Substitutions in a nanobody against a DUF1878 domain-containing protein

The target is a DUF1878 domain-containing protein from an unclassified Exiguobacterium.

Target sequence: MQKELELLKYQITLLKQMVNIDEMPFNDFLIDHDISKEQHKWIIDVMKILNYRFSYVKDSTDDYYNSVTDQFLEDYQFTGIDFNQFFEIKLPTFKEFDAVISKNLPADMENLYILTVMKNQKMFKELCTHLIDDSKN

Starting nanobody, numbered sequentially along the chain: QVQLVESGGGLVQPRGSLRLSCAASGFISDFKFISWYRQAPGKEREMVSTIFIKSGSTNYSDSVKGRFTISRDNAKNTVYLHMNSLKPEDTAVYYCNAFSFGENPWGQGTQVTVSS

Co-folded model of the target and the binder:
């Protein structure tokens, strides 16, 4: 078990040397910070909610958003998030992002860096730009 | 729109208890979750406790965990907040909120004062 794990870590290091990491900074972040599959899904699921709110979908009774928020509750209702505030269709802030994302990430994580690497990998680009700019207020 | 009416607030001594009620004019089963909030003078409104209607699961803020209990009575369309071991810092107006898409009513609030 321990020897098998060390072999896998070495093989991952070799694979990282074979790819252009500069084009995949979010994936590099996930590897470098030992982000679990569950933490990766958490980051994506939070960003999906915030991106929907950022886009200002006009019909708040949209079945898609209702379905996405139902799935979010099913997965994360025990996190202690203020869901009334989190699901409100309103322009998201960096302070809100930082508080929410931290619920399931290590306490010493620099959450602004998550936005930077996602933006540089063209994931949620407009949302990330907005949140990075809002962090300077 | 469903209306929410809070009751049960009052003046209480430290370490005392109160039970707040949130009576709905419609079915609480139509909501995703129902929460208690509180707002002390000069402070932002904060979430205290939430009950998720479908699962029956409950959440609490760290400041009230172990002292407050949220519960419901579906037949009466009422949610309760049982408050024990009250402290002066629990002094606030307590609000009830119910959430669904298309309907997100707030109650008018009930004052809780814990004497110092």
């Amino acid at each position: 078990m321990q020897k098998e794990l060390e072999l896998l870590k070495y093989q991952i290091t070799l694979l990282k040397q074979m790819v252009n990491i500069d084009e995949m900074p979010f994936n590099d972040f996930l590897i470098d910070h030992d982000i679990s599959k569950e933490q990766h899904k958490w980051i994506i699921d939070v960003m999906k909610i915030l991106n929907y709110r950022f886009s200002y979908v006009k019909d708040s009774t949209d079945d898609y958003y209702n379905s996405v928020t139902d799935q979010f509750l099913e997965d994360y209702q025990f996190t202690g998030i203020d869901f009334n505030q989190f699901f409100e269709i309103k322009l998201p802030t960096f302070k809100e992002f930082d508080a929410v994302i931290s619920k399931n990430l290590p306490a010493d994580m620099e959450n602004l860096y998550i936005l930077t690497v996602m933006k540089n990998q063209k994931m949620f680009k407009e949302l990330c730009t907005h949140l990075i700019d809002d962090s300077k207020n | 729109q469903v209306q929410l009416v809070e009751s049960g607030g009052g003046l209480v001594q430290p370490r005392g208890s109160l039970r707040l009620s949130c009576a709905a004019s419609g079915f609480i089963s139509d909501f995703k979750f129902i929460s208690w909030y509180r707002q002390a003078p000069g402070k932002e409104r904060e979430m205290v406790s939430t009950i998720f209607i479908k699962s029956g699961s409950t959440n609490y803020s760290d400041s009230v965990k172990g002292r407050f209990t949220i519960s419901r009575d579906n037949a009466k369309n009422t949610v309760y907040l049982h408050m024990n071991s009250l402290k002066p810092e629990d002094t606030a107006v307590y609000y009830c909120n119910a959430f669904s898409f298309g309907e997100n009513p707030w109650g008018q609030g009930t004052q809780v004062t814990v004497s110092s």

All structures and binding effects here are computed estimates, which only experiments could confirm.

Q: With the starting nanobody as the parent, meaning the best design so far, what does F52H+N59T in CDR2 do?

A: Predicted affinity is lower, so the parent stays. Its Phe52 lies against the target's Leu73, Gln77 and Phe83, and its Asn59 hydrogen-bonds to the backbone of Gln77. The variant cannot be placed reliably. Histidine may be too polar for this patch, or threonine too short for the bond, but the effects cannot be separated.

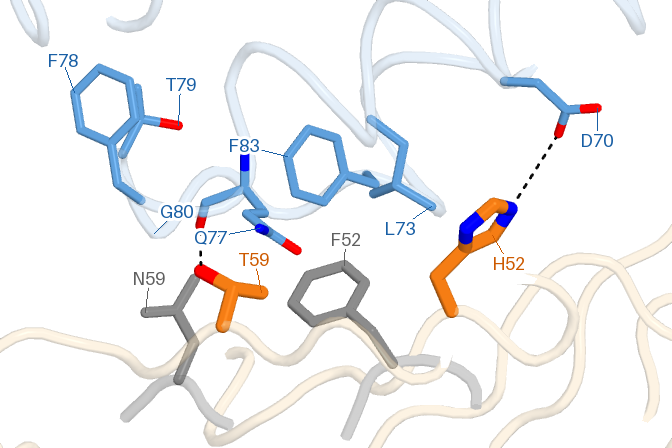
F52H+N59T near target Leu73, Gln77 and Phe83, with old side chains gray, new ones orange and target residues blue. Only one of the repeated predictions is pictured each time, with dashes for its possible hydrogen bonds; some don't hold up in repeat predictions, and the text doesn't count them.

Q: How does F33L+F101T, replacing rings in CDR1 and CDR3, fare?

A: It brings a predicted loss and is dropped. The binder's Phe33 touches target Leu73, Phe83, Asn84 and Phe87, whereas leucine keeps only Leu73. Its Phe101 rests on target Tyr65, Asn66 and Thr69, whereas threonine just grazes Asn84. The nanobody shifts, gaining contacts with target Gln77 and Phe78, while its framework residues Tyr37 and Met47 leave target Asp82. The smaller side chains probably cannot hold the original arrangement.

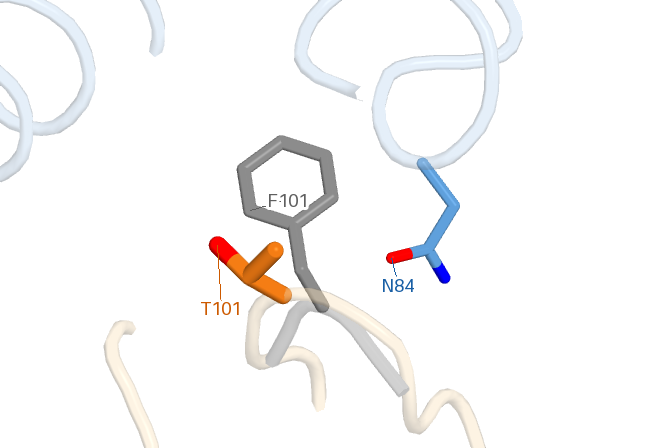
F101T beside target Asn84, with the old binder laid onto the new pose.

Q: What happens with F52T alone, in CDR2?

A: Predicted affinity is about the same, and the parent is retained. Threonine trades the ring's packing for a hydrogen bond to target Gln77. The binder's Met47 and Asn59 gain contact with target Gly80, but its Ser55 and Ser57 lose their bonds to Gln77. The gains and losses appear to cancel, so a ring is not essential here.

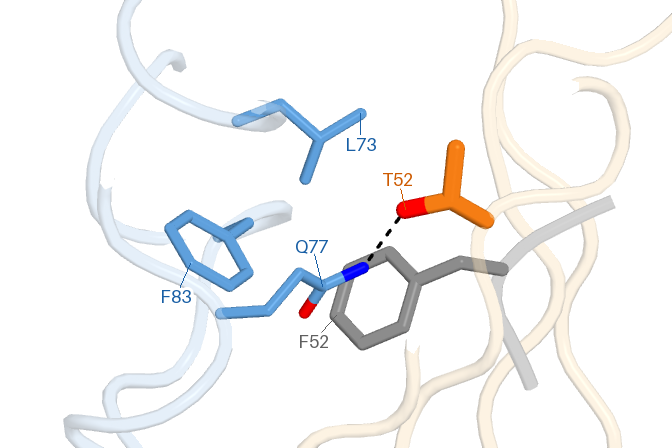
F52T with target Leu73, Gln77 and Phe83.

Q: What about N97V, at the base of CDR3?

A: By the model, this variant is less likely to bind, and it is set aside. The binder's Asn97 only brushes target Asn84, and no dependable complex emerges with valine, so the contacts do not explain the loss. An effect on the loop's shape is one possibility.

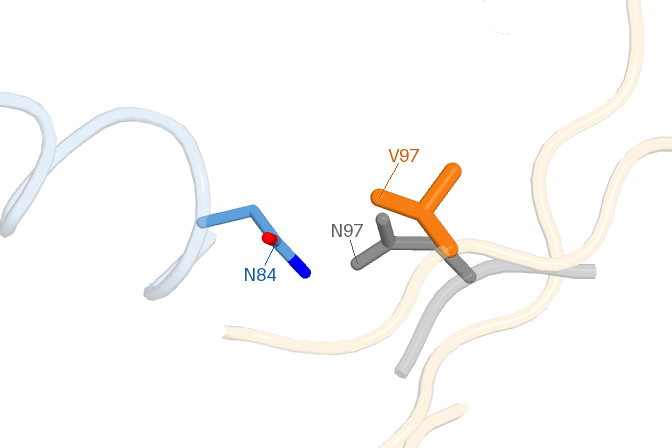
N97V next to target Asn84.

Q: Further along CDR3, what is the effect of F99V?

A: The predicted loss is large, and the parent stands. Its Phe99 sits against target Asn84 and Phe87, while the variant has no clear binding position. Valine is also hydrophobic, but it probably lacks the reach and flat face needed to meet Phe87.

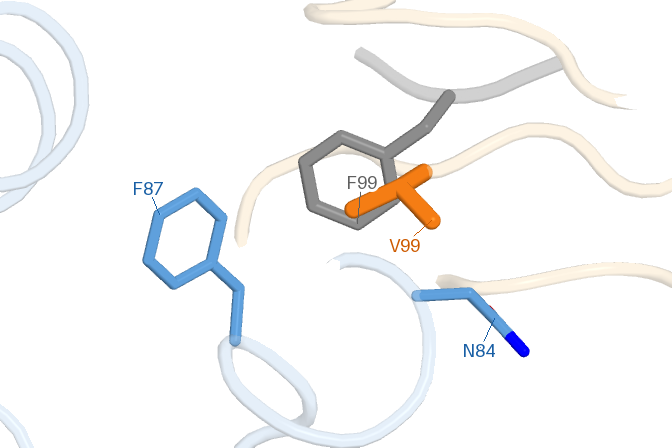
F99V with target Asn84 and Phe87.

Q: In CDR1, what does K32L do?

A: Predicted affinity is far lower, so lysine stays. The binder's Lys32 forms a salt bridge with target Asp70, hydrogen-bonds to Asn66 and leans on Leu73. The variant's placement is uncertain. Leucine could in principle supply the nonpolar contact, but its side chain can make neither polar interaction.

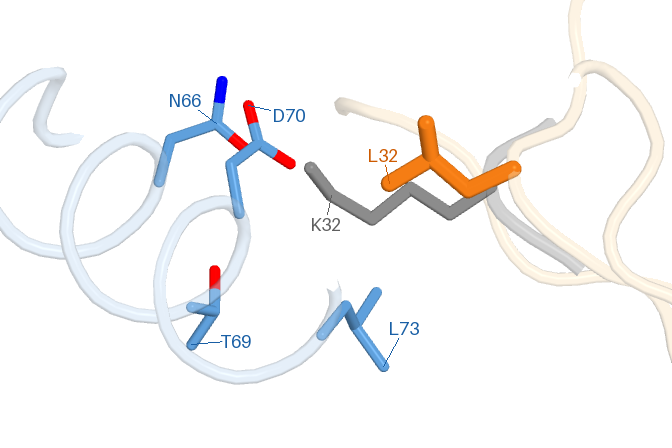
K32L laid onto the parent's pose, with target Asn66, Thr69, Asp70 and Leu73.

Q: And K32V, with a smaller side chain at that position?

A: This too is a large predicted loss and is discarded. No trustworthy complex is obtained. Like leucine, valine has no charge for target Asp70 and no donor for Asn66, which suggests that the missing amino group matters more than the shape of its replacement.

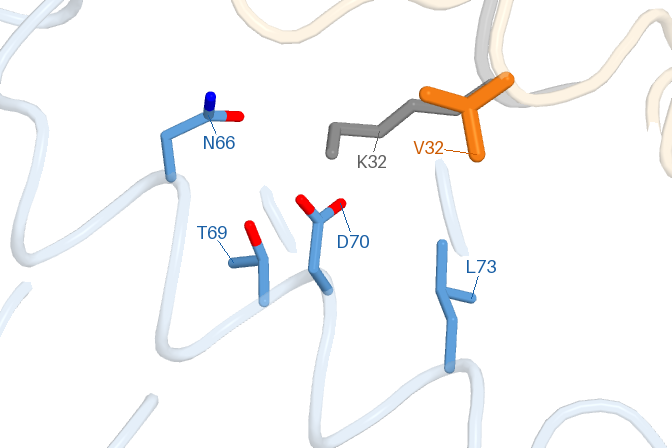
K32V overlaid on the parent's pose, near target Asn66, Asp70 and Leu73.

Q: Back in CDR2, how does N59I compare with the parent?

A: Its predicted affinity is lower, and asparagine is kept. The variant's contacts are unresolved, but an isoleucine side chain cannot reproduce the hydrogen bond from binder Asn59 to the backbone of target Gln77. Because this substitution comes alone, it suggests that the bond is useful.

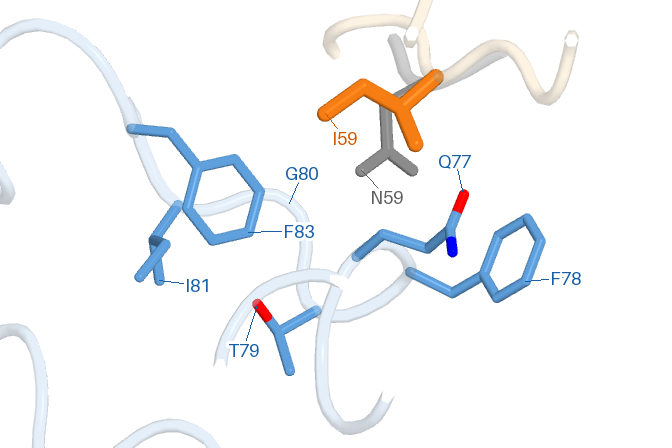
N59I beside target Gln77, Phe78, Thr79 and Gly80.

Q: What follows from K32Y+N59Q, in CDR1 and CDR2?

A: The model finds binding much less likely, and neither substitution is kept. Both new residues can form hydrogen bonds, yet no convincing arrangement appears. Tyrosine cannot replace the salt bridge to target Asp70, and glutamine's extra carbon may misplace the amide that meets the target backbone. Either could contribute.

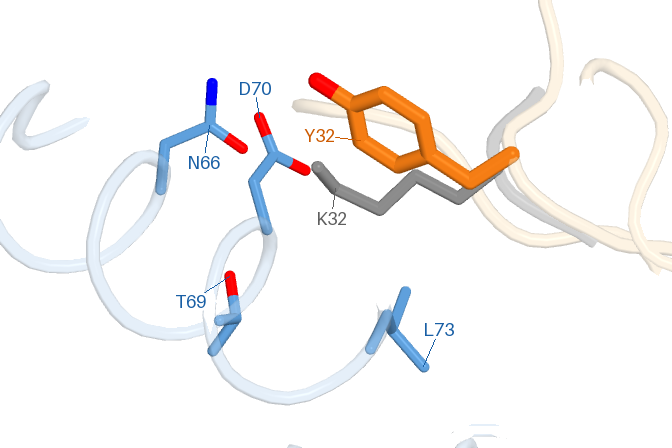
K32Y superimposed on the parent's pose, with target Asn66, Asp70 and Leu73.

Q: How does the nanobody respond to K32S+N104R, in CDR1 and CDR3?

A: Predicted affinity falls sharply, leaving the parent in place. The variant cannot be positioned with confidence. Serine is short and uncharged where lysine reaches target Asp70, and the long arginine may disrupt the hydrogen bond from binder Asn104 to target Asn84. Adding a positive charge in CDR3 does not appear to make up for removing one in CDR1.

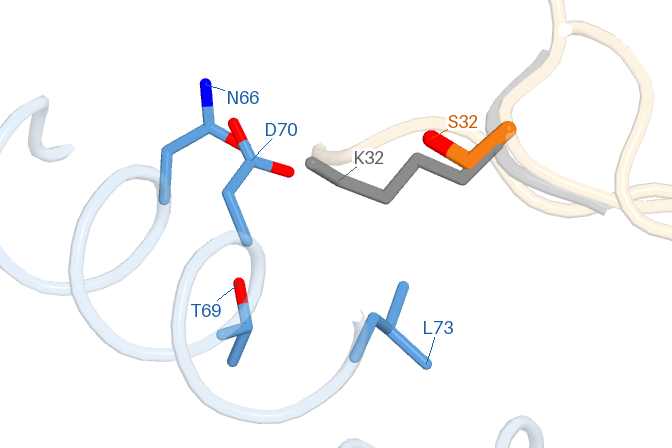
K32S set onto the parent's pose, facing target Asn66, Thr69 and Asp70.

Q: What does F33Y+N59T do, putting hydroxyl groups into CDR1 and CDR2?

A: It gives a large predicted loss and is not carried forward. The new contacts cannot be read reliably. Tyrosine may push its hydroxyl into the mostly nonpolar patch that binder Phe33 occupies, among target Leu73, Phe83 and Phe87. Threonine may also give up the backbone bond to target Gln77, so the cause could be shared.

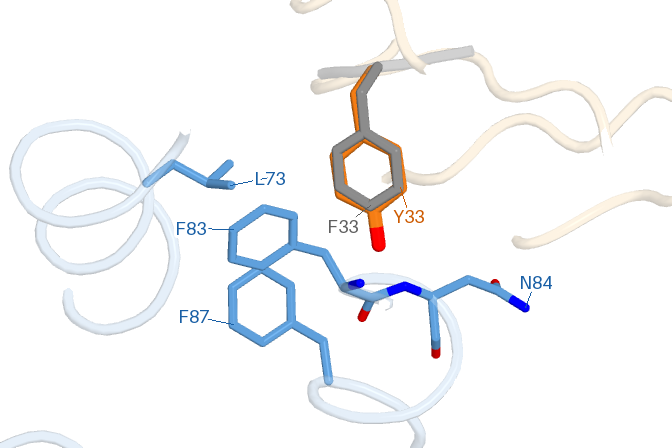
F33Y among target Leu73, Phe83, Asn84 and Phe87.

Q: What comes of S57M+F101V, in CDR2 and CDR3?

A: Predicted affinity is higher, and this variant becomes the parent. The binder's Ser57 hydrogen-bonds to target Gln77 and touches Phe78; methionine gives up the bond and lies against both residues. At binder position 101, valine keeps the ring's contacts with target Tyr65 and Asn66 but loses Thr69. Methionine's flexible, nonpolar chain may cover its patch better, and valine may fit more easily, but this step isolates neither.

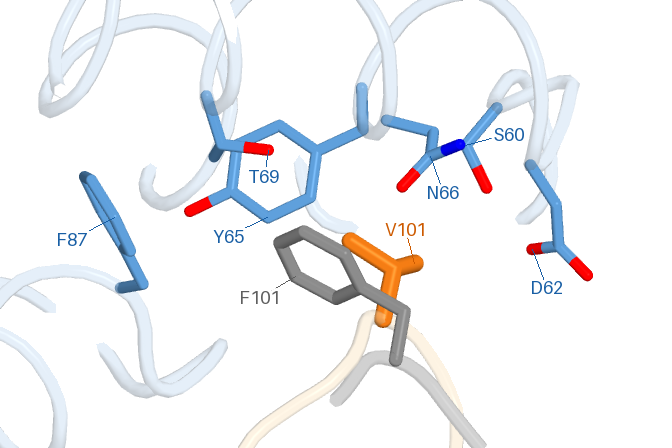
F101V near target Tyr65, Asn66 and Thr69.

Q: On this new parent, what is the effect of F33W+N59F, in CDR1 and CDR2?

A: The variant is far less likely to bind, by the model, and is dropped. It has no well-defined placement. Tryptophan may be too bulky for the space between target Leu73 and Phe87, while phenylalanine at binder position 59 cannot hydrogen-bond to the target backbone, the same limitation that isoleucine has.

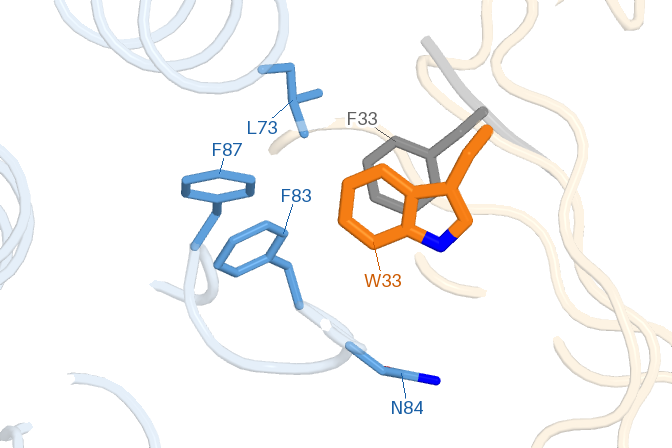
F33W with target Leu73, Phe83, Asn84 and Phe87.

Q: How does K32R+S55F, in the same two loops, turn out?

A: Predicted affinity is much lower, so the parent is unchanged. Its Lys32 keeps the salt bridge to target Asp70 and now bonds to Thr69 and to both the side chain and backbone of Asn66. Arginine preserves the charge, but its broad tip may not fit this network. Phenylalanine also removes the hydroxyl that links binder Ser55 to target Gln77. With two substitutions and no reliable structure, arginine cannot be judged alone.

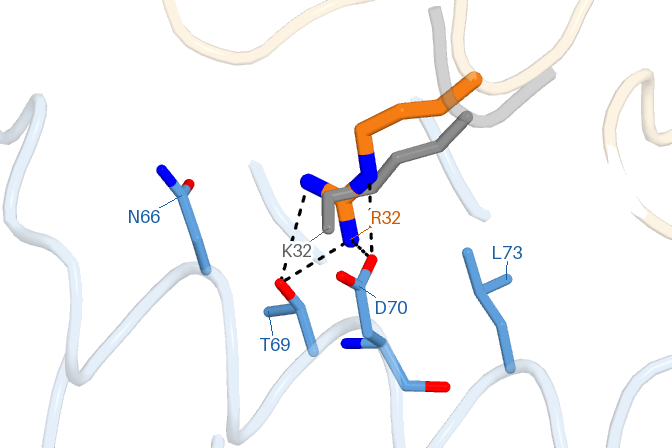
K32R beside target Asn66, Thr69, Asp70 and Leu73.

Q: What does F99Y do in CDR3?

A: It yields a predicted gain and becomes the parent. In the outgoing parent, Phe99 contacts target Phe87, and tyrosine does the same. No hydrogen bond to the target appears, so the contacts do not explain the gain. Perhaps the hydroxyl suits a partly exposed site while the ring preserves the packing.

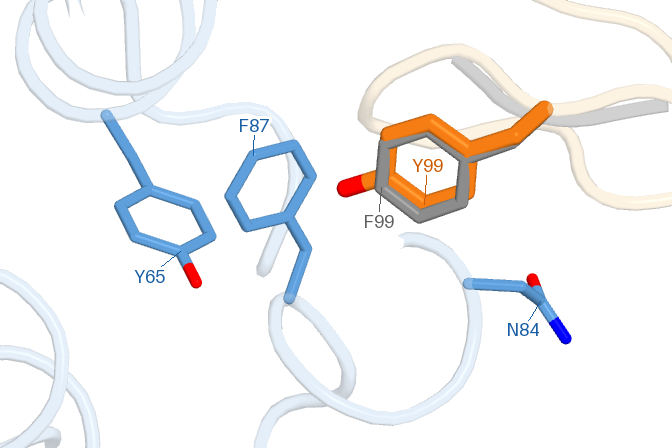
F99Y with target Tyr65, Asn84 and Phe87.

Q: What happens with Y99I+V101I, both in CDR3?

A: A large predicted loss results, and the parent is kept. Its Tyr99 meets target Phe87 and its Val101 meets target Tyr65 and Asn66, whereas the variant finds no dependable fit. Losing the ring is a plausible cause, in line with F99V, although extra bulk at position 101 may also matter.

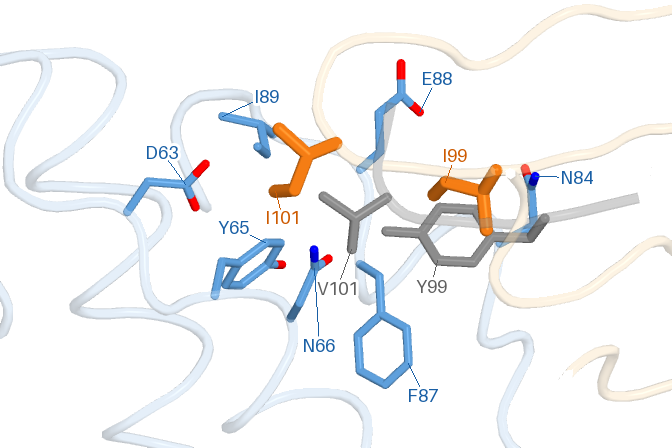
Y99I+V101I near target Tyr65, Asn66, Asn84 and Phe87.

The best design overall carries S57M+F99Y+F101V. Its predicted affinity is far higher than that of the starting nanobody, and its interface is modelled with moderate confidence.

Final sequence: QVQLVESGGGLVQPRGSLRLSCAASGFISDFKFISWYRQAPGKEREMVSTIFIKSGMTNYSDSVKGRFTISRDNAKNTVYLHMNSLKPEDTAVYYCNAYSVGENPWGQGTQVTVSS

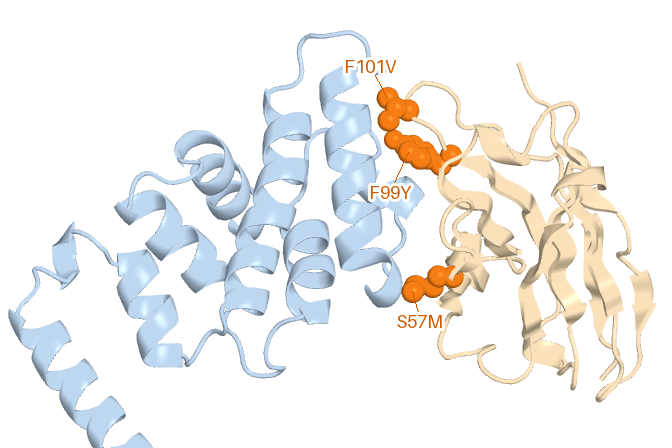
The whole final complex, with the target pale blue, the binder pale orange and the side chains changed by S57M+F99Y+F101V as orange spheres.

Against this target, the predictions favor lysine at binder position 32, facing target Asp70 and Asn66, and phenylalanine at 33, against target Leu73, Phe83 and Phe87. Every variant replacing either has lower predicted affinity, though position 33 is never changed alone. Position 99 favors an aromatic ring against target Phe87, with tyrosine ahead of phenylalanine.

Around this core, the predictions favor the binder's Asn59 for its bond to the target backbone, and Met57 with Val101 as a pair for nonpolar packing. The best design also retains hydrogen bonds from its Tyr37, Ser55 and Asn104 to target Asp82, Gln77 and Asn84 respectively, none tested separately. Position 52 accepts either phenylalanine or threonine. The clearest things to avoid, by the model, are uncharged side chains at 32, branched aliphatic ones at 99, and nonpolar replacements for the binder's Asn59 and Asn97.